The target was the ATP-dependent Clp protease adapter protein ClpS from Nocardiaceae: MDGLSAREVVAASPQAVPAQTEAVAADESHDTPWVTIVWDDPVNLMHYVTYVFQKLFGYSKAKATELMMQVHSEGKAVVSSGERDAMENDVRRLHAAGLWATMQQDK

The starting binder was a nanobody, numbered sequentially along its chain: QWQLVESGGGLVQAGGSLRLSCTASGFTFSDLDFGWYRQTAGNEREWVALIWGDGDAYYADSVKGRFTISRDNAKNTVYLQMNSLKPEDTAVYYCTAENEEAVRSRAGKYWGQGTPVTVSS

Here is the predicted structure of the unmutated complex.
């Protein structure tokens, strides 16, 4: 599981043509990417958060530290972006690591 | 048995300087990442500075430009040079360390006993 960054997870084809009937109405655009957001959590240690970003996304230590600092100083950071299914997987893995994560469509 | 021992705290006038030291034993020093935290009475501990094993250093906004964290691997010691001290810097300062195993297992960080710093106006 450790050979590739999370960004190398092959996104499934777009959810089968969600175009014609939108069951969920507000603010969703099928043409824009989704983002994963990690939120500041007082129980998670700065070193651990940096480690998780390196492990899950294959970031350099410098990049992972930058994102961790953004979580700490700004309360949140965008840690990945891409297709909806890929971001759902990223949120799931972040939750399994004990981090507070959500996703939204980046407009 | 591991130990983190802080020293160098004390009373200083506003505008002055102090250098805190933290000596680590019972570890392979080069494998450790270090930090400094501080705590005032009745408040949560506040992160101050972090230094990775490779020497890259990071700071809280409240101390950036005034404090410098550094490490001397030959002496197994981490320093916090505190310049232009303000009364708001009054706190107990704690040295912390983590190795890769503790980080991966979420066993928590190792903490020193703390060294008090008082900045008088």
């Amino acid at each position: 599981m450790d050979g590739l960054s999370a960004r190398e997870v092959v996104a499934a084809s777009p959810q089968a043509v969600p175009a014609q009937t939108e069951a969920v109405a507000a603010d969703e655009s099928h043409d824009t990417p989704w983002v994963t957001i990690v939120w500041d959590d007082p129980v998670n240690l700065m070193h651990y958060v940096t480690y998780v970003f390196q492990k899950l996304f294959g970031y350099s230590k410098a990049k992972a530290t930058e994102l961790m600092m953004q979580v700490h100083s700004e309360g949140k950071a965008v840690v990945s972006s891409g297709e909806r299914d890929a971001m759902e997987n990223d949120v799931r893995r972040l939750h399994a690591a004990g981090l507070w994560a959500t996703m939204q469509q980046d407009k | 048995q591991w130990q983190l021992v802080e020293s160098g705290g004390g009373l200083v006038q506003a505008g002055g300087s102090l250098r805190l030291s933290c000596t680590a034993s019972g570890f392979t020093f080069s494998d450790l990442d270090f930090g400094w935290y501080r705590q005032t009475a009745g408040n949560e501990r506040e992160w101050v500075a972090l230094i990775w094993g490779d020497g890259d250093a990071y700071y809280a906004d409240s101390v950036k430009g005034r404090f410098t964290i550094s490490r001397d691997n030959a002496k197994n010691t981490v320093y916090l040079q505190m310049n232009s001290l303000k009364p708001e810097d009054t706190a107990v300062y704690y040295c912390t360390a983590e190795n890769e195993e503790a980080v991966r297992s979420r066993a928590g960080k190792y903490w020193g006993q703390g060294t008090p710093v008082t900045v008088s106006s």

All structures and binding outcomes described here were computed rather than measured.

The first design combined Gly53Ser in the binder's CDR2 with Ala102Lys in CDR3, replacing residues that had no lasting contact with ClpS. The pair was predicted to improve binding, and this became the working design. Ser53 made no steady contact and Lys102 only grazed target Leu45, but binder Tyr37 gained packing against target His72, Arg104 against Tyr48, and binder Glu98 hydrogen-bonded to the target's His47 backbone. The benefit may therefore have been indirect.

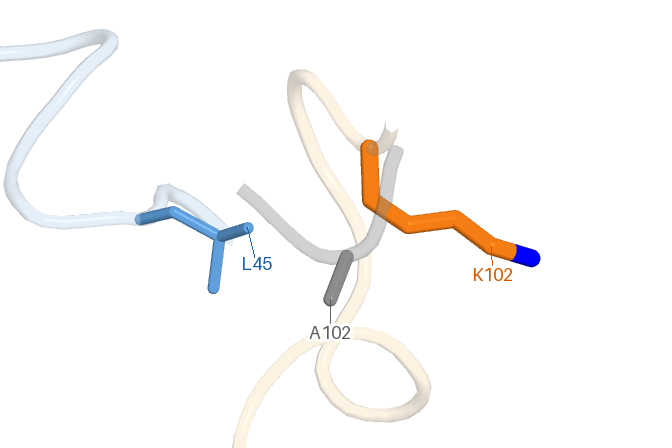
Ala102Lys near target Leu45, with the old binder laid onto the new pose; the old side chain is gray, the new one orange and the target blue. Dashes in these pictures mark polar contacts in a single prediction; only those that persist from model to model count as bonds in the text.

Trp52Tyr and Arg106Glu came next. Binder Trp52 had lain against target Met46, His47, Thr50, Lys61, Thr65 and Met68, hydrogen-bonding to Thr65, while Arg106 had contacted target Pro42. The calculation disfavored this design. Tyr52 hydrogen-bonded to both threonines but lost the methionines and His47, and Glu106 met target Val43. Extra polar bonding apparently could not replace the broad indole ring, although neither substitution was isolated.

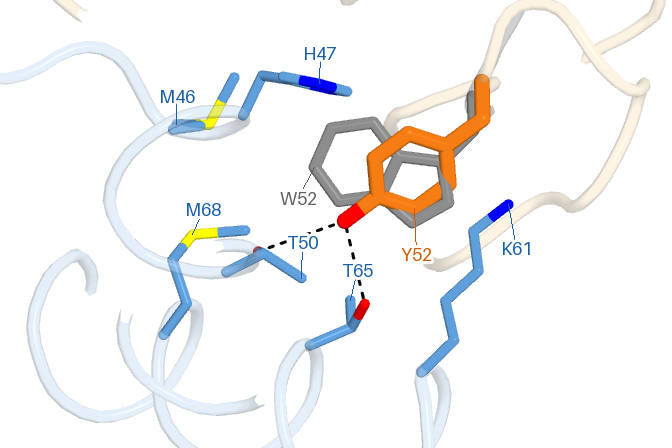
Trp52Tyr among target Met46, His47, Thr50, Lys61, Thr65 and Met68.

Trp52Gln replaced the same tryptophan, accompanied by Val103Tyr at a valine resting on target Tyr48. Together they were predicted to be severely damaging. No reliable pose emerged, so the loss of aromatic packing was only a plausible cause.

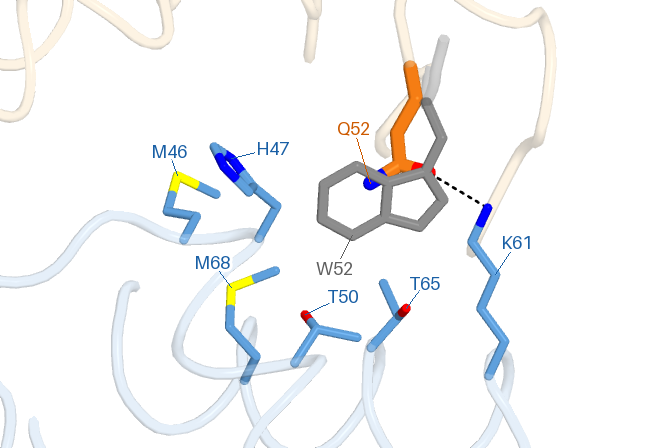
Trp52Gln with target Met46, His47, Thr50, Lys61, Thr65 and Met68.

In CDR3, Glu100Asp shortened a side chain touching target His47, and Arg104Gly removed one that hydrogen-bonded to target Asn44 and leaned on Tyr48. This design was predicted to bind more weakly. The binder shifted, with Asp100 brushing target Leu45 and the Gly104 backbone bonding to target His72. Binder Tyr37 and Glu98 lost contacts, perhaps because glycine loosened the loop.

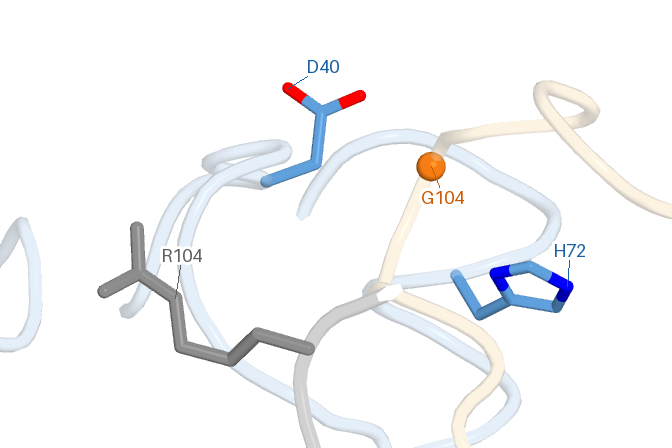
Arg104Gly with target Asp40 and His72, the old binder superimposed on the new pose.

Asn99Asp and Lys102Met altered two binder residues that only skimmed target Leu45. The combination was computed to be favorable and was carried forward. Neither new residue held a steady contact, but in a shifted pose binder Asp33 and Val103 reached target His47, and Val103 also met target Tyr51, while Tyr37 left target His72. This exchange did not clearly explain the gain.

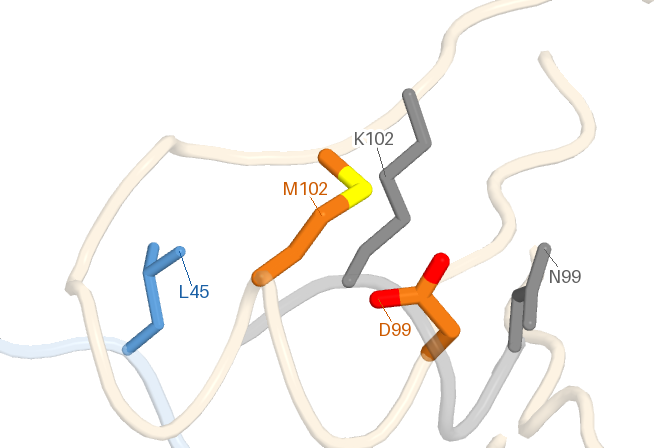
Lys102Met and Asn99Asp beside target Leu45.

The following design paired Trp52Asp with Val103Gln. The tryptophan then touched target His47, Thr50, Lys61 and Thr65, and the valine target His47, Tyr48 and Tyr51. The calculation strongly disfavored the result, and the binder could not be placed with confidence. Polar replacements probably stripped hydrophobic packing from both loops.

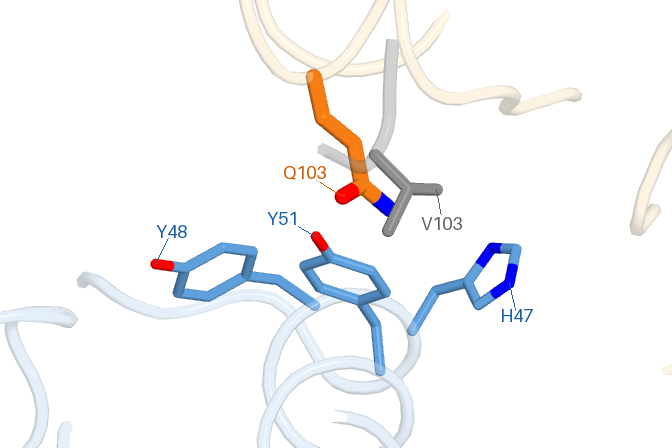
Val103Gln with target His47, Tyr48 and Tyr51, the variant laid onto the earlier pose.

Arg104Tyr and Arg106Leu replaced binder arginines lying against target Tyr51 and Tyr48, respectively. They were predicted to be tolerated, with essentially no change, and the working design stood. As the pose moved, Tyr104 settled against target Asn44 and Tyr48, and Leu106 against target Pro42. Neither positive charge appeared essential.

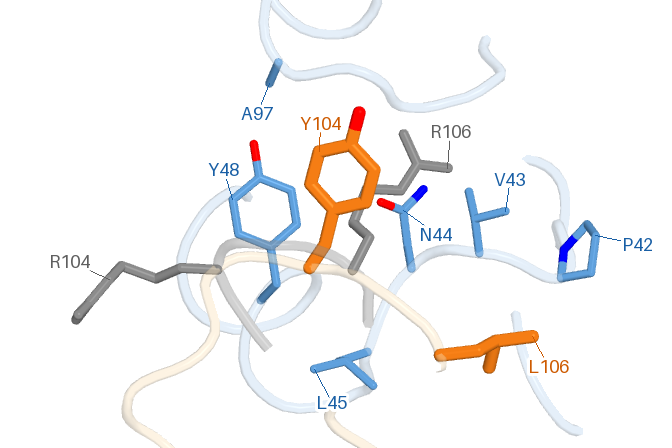
Arg106Leu and Arg104Tyr near target Pro42, Val43, Asn44, Leu45 and Tyr48, the old binder laid onto the new pose.

Met102Lys restored lysine at a binder position lacking steady contact, while Arg106Glu replaced the arginine on target Tyr48. This design was predicted to bind more tightly and became the working design. The binder repositioned, the Lys102 backbone hydrogen-bonded to target His47, and Glu106 had no persistent partner. Binder Tyr37 regained target His72 and Trp52 regained target Met46, which may explain the advantage. Glu106 was thus acceptable here, suggesting that Trp52Tyr had caused their earlier joint loss.

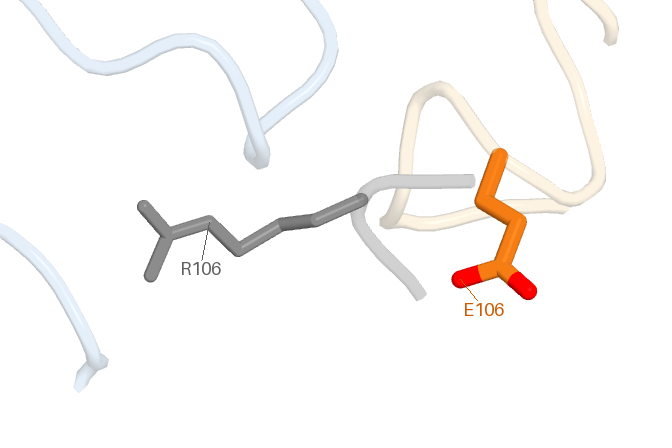
Arg106Glu, the old binder laid onto the new pose, with no target residue near enough to draw.

Ser105Ala was then combined with Ala107Asp. Binder Ser105 had hydrogen-bonded to the backbone of target Pro42 and Val43, whereas Ala107 had no regular contact. The substitutions were predicted to be advantageous, and both were kept. Ala105 preserved the main-chain bond to target Val43, Asp107 stayed unengaged, and binder Leu50 gained packing on target Met69. The serine hydroxyl seemed dispensable, though the source of the gain remained uncertain.

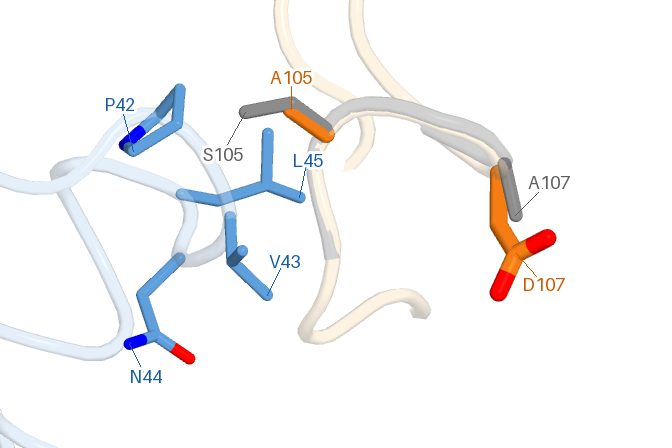
Ser105Ala and Ala107Asp alongside target Pro42, Val43, Asn44 and Leu45.

Tyr58Ser removed a binder ring resting on target Thr65, and Gly108Phe added one where glycine had lightly touched target Leu45. The pair was predicted to impair binding greatly. Ser58 still met Thr65 and bonded to the target's Ala62 backbone, but the pose shifted and framework residues Tyr37 and Trp47 lost target His72, which Phe108 merely grazed. The added bulk may have displaced the framework.

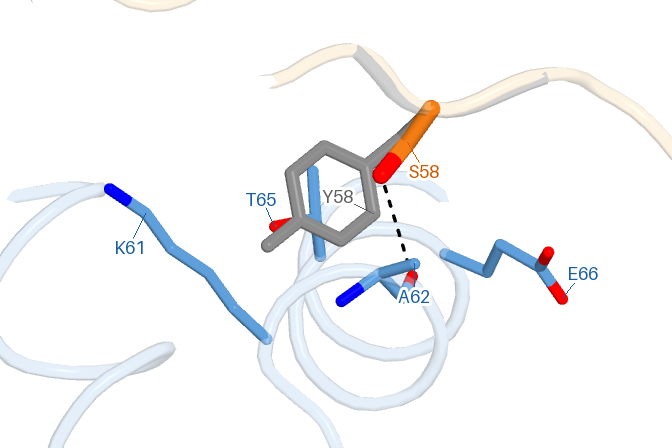
Tyr58Ser with target Lys61, Ala62, Thr65 and Glu66, the old binder overlaid on the new pose.

Trp52Tyr returned with Lys102Glu. The tryptophan occupied its patch between target Met46 and Met68, and the lysine backbone bonded to target His47. The design was computed to be unfavorable. Glu102 kept the backbone bond, while Tyr52 again gave up both methionines and His47. A new salt bridge from binder Asp56 to target Lys61 seemingly did not repay that lost packing.

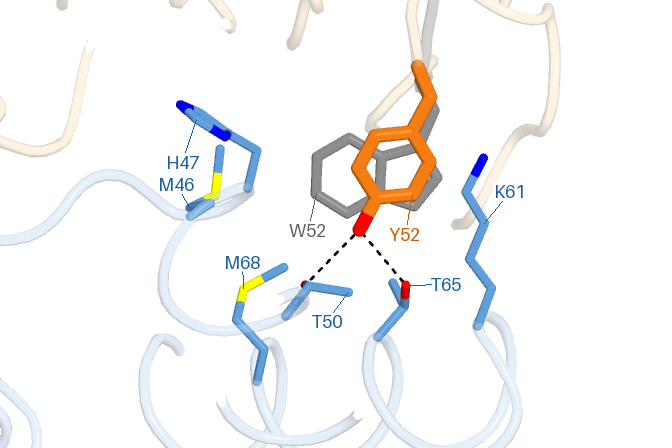
Trp52Tyr shown against target Met46, His47, Thr50, Lys61, Thr65 and Met68.

Tyr58His and Asp99Trp changed the tyrosine on target Thr65 and an aspartate at the fringe of target Leu45 and His47. Much weaker binding was predicted. His58 touched target Thr65 and Met69, the Trp99 backbone bonded to target His47, and binder Leu50 lost Met69. These modest changes did not account for so large a decline.

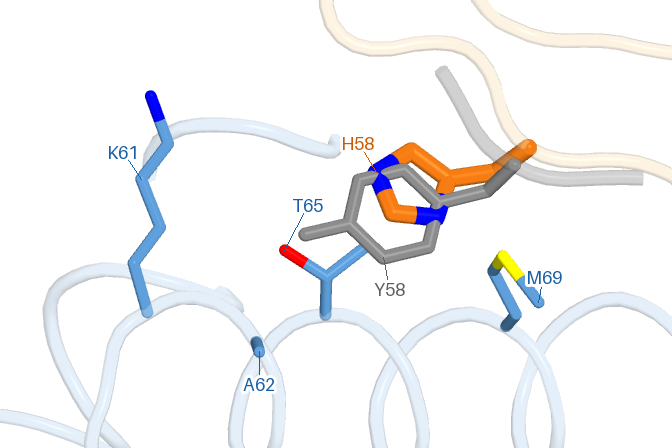
Tyr58His near target Lys61, Ala62, Thr65 and Met69.

Trp52His put a smaller ring in the tryptophan's patch, while Arg104Met replaced an arginine now against target Val43. The calculation heavily disfavored the pair and yielded no dependable pose. Since position 104 had earlier accepted tyrosine, losing the indole was the likelier cause.

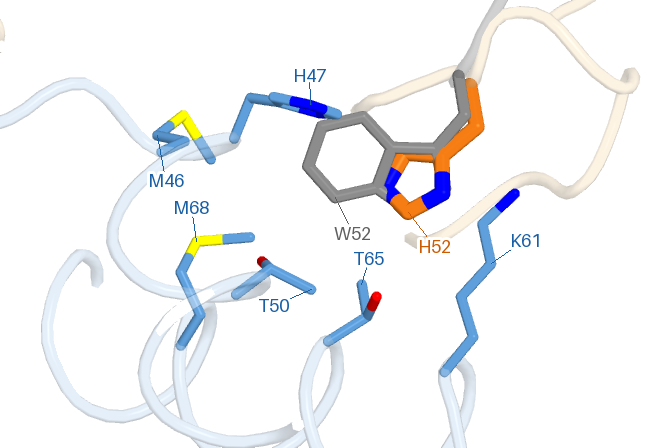
Trp52His amid target Met46, His47, Thr50, Lys61, Thr65 and Met68.

Trp52Phe changed that same site, together with Lys102Ser at the residue whose backbone bonded to target His47. This was predicted to be highly damaging. Phe52 retained only target His47 and Lys61, and Ser102 made glancing contact with target Leu45 and His47. Unlike tryptophan or tyrosine, phenylalanine cannot hydrogen-bond to target Thr65 through its side chain, which may have contributed to the larger loss.

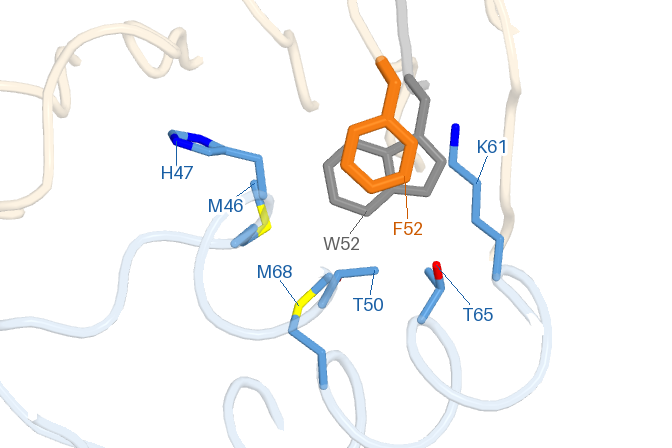
Trp52Phe with target Met46, His47, Thr50, Lys61, Thr65 and Met68.

In CDR2, Leu50Lys replaced the leucine on target Met69, and Asp54Gly removed the aspartate salt-bridged to target Lys61. The design was computed to be very unfavorable, and its pose was unresolved. Placing charge against methionine and deleting an ion pair could each have been costly.

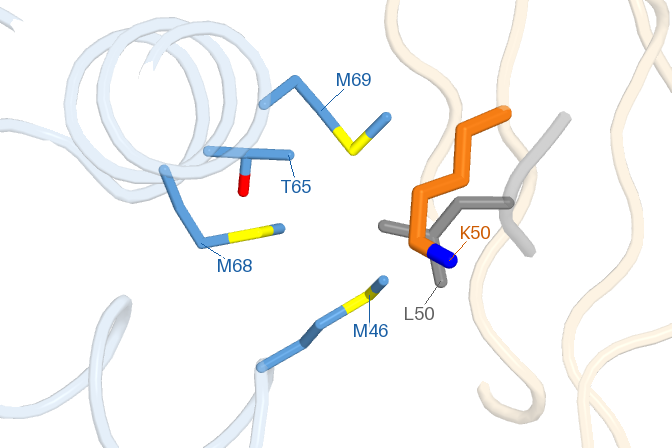
Leu50Lys near target Met46, Thr65, Met68 and Met69.

Glu98Arg was tested with Lys102Leu. Binder Glu98 had lain against target Leu45 and Met46 and hydrogen-bonded to the latter's backbone, while Lys102 held its main-chain bond to target His47. The substitutions were predicted to impair binding severely, and no trustworthy pose resulted. Arginine presumably could not take over the glutamate's role as a hydrogen-bond acceptor, although a contribution from Leu102 was not excluded.

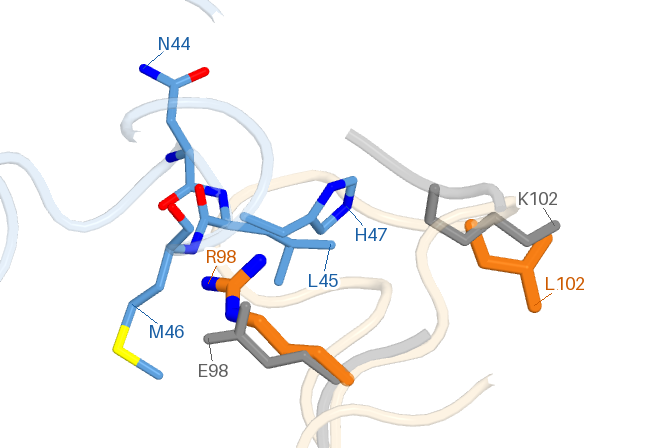
Glu98Arg and Lys102Leu with target Asn44, Leu45, Met46 and His47, the variant laid onto the earlier pose.

The best design overall carried Gly53Ser, Asn99Asp, Ala102Lys, Ser105Ala, Arg106Glu and Ala107Asp. It had a confidently modelled interface and was predicted to bind far more tightly than the starting nanobody: QWQLVESGGGLVQAGGSLRLSCTASGFTFSDLDFGWYRQTAGNEREWVALIWSDGDAYYADSVKGRFTISRDNAKNTVYLQMNSLKPEDTAVYYCTAEDEEKVRAEDGKYWGQGTPVTVSS

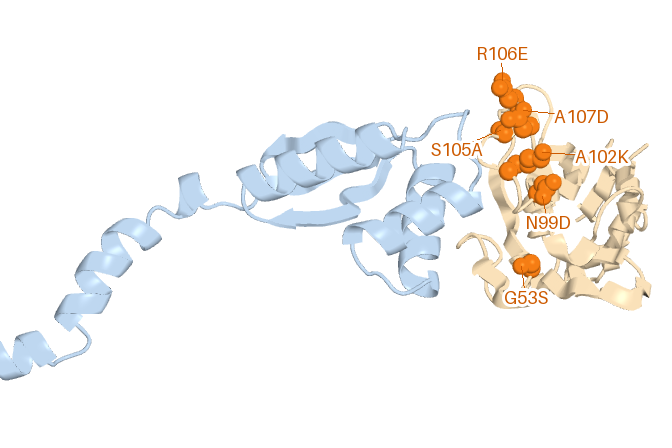
The whole final complex, with the target pale blue, the binder pale orange and side chains differing from the start as orange spheres.

Above all, the predictions favored tryptophan at binder position 52, whose large ring spanned the target's helical surface and hydrogen-bonded to Thr65. Around it they favored hydrophobic Leu50 on target Met69, acidic Asp54 opposite target Lys61, aromatic Tyr58 on target Thr65, and framework Tyr37 and Trp47 against target His72. In CDR3, the preferred arrangement had Glu98 bonding to the target's Met46 backbone, Val103 on target Tyr48, and main-chain bonds from binder positions 102, 103 and 105 to target His47, Leu45 and Val43. Gains came from peripheral substitutions, with acidic residues accepted at 99, 106 and 107. Because substitutions came in pairs, individual effects remained inferences, but the predictions argued against replacing Trp52 or Tyr58, charging position 50, removing the acids at 54 or 98, placing glycine at 104, or adding bulky rings at 99 or 108.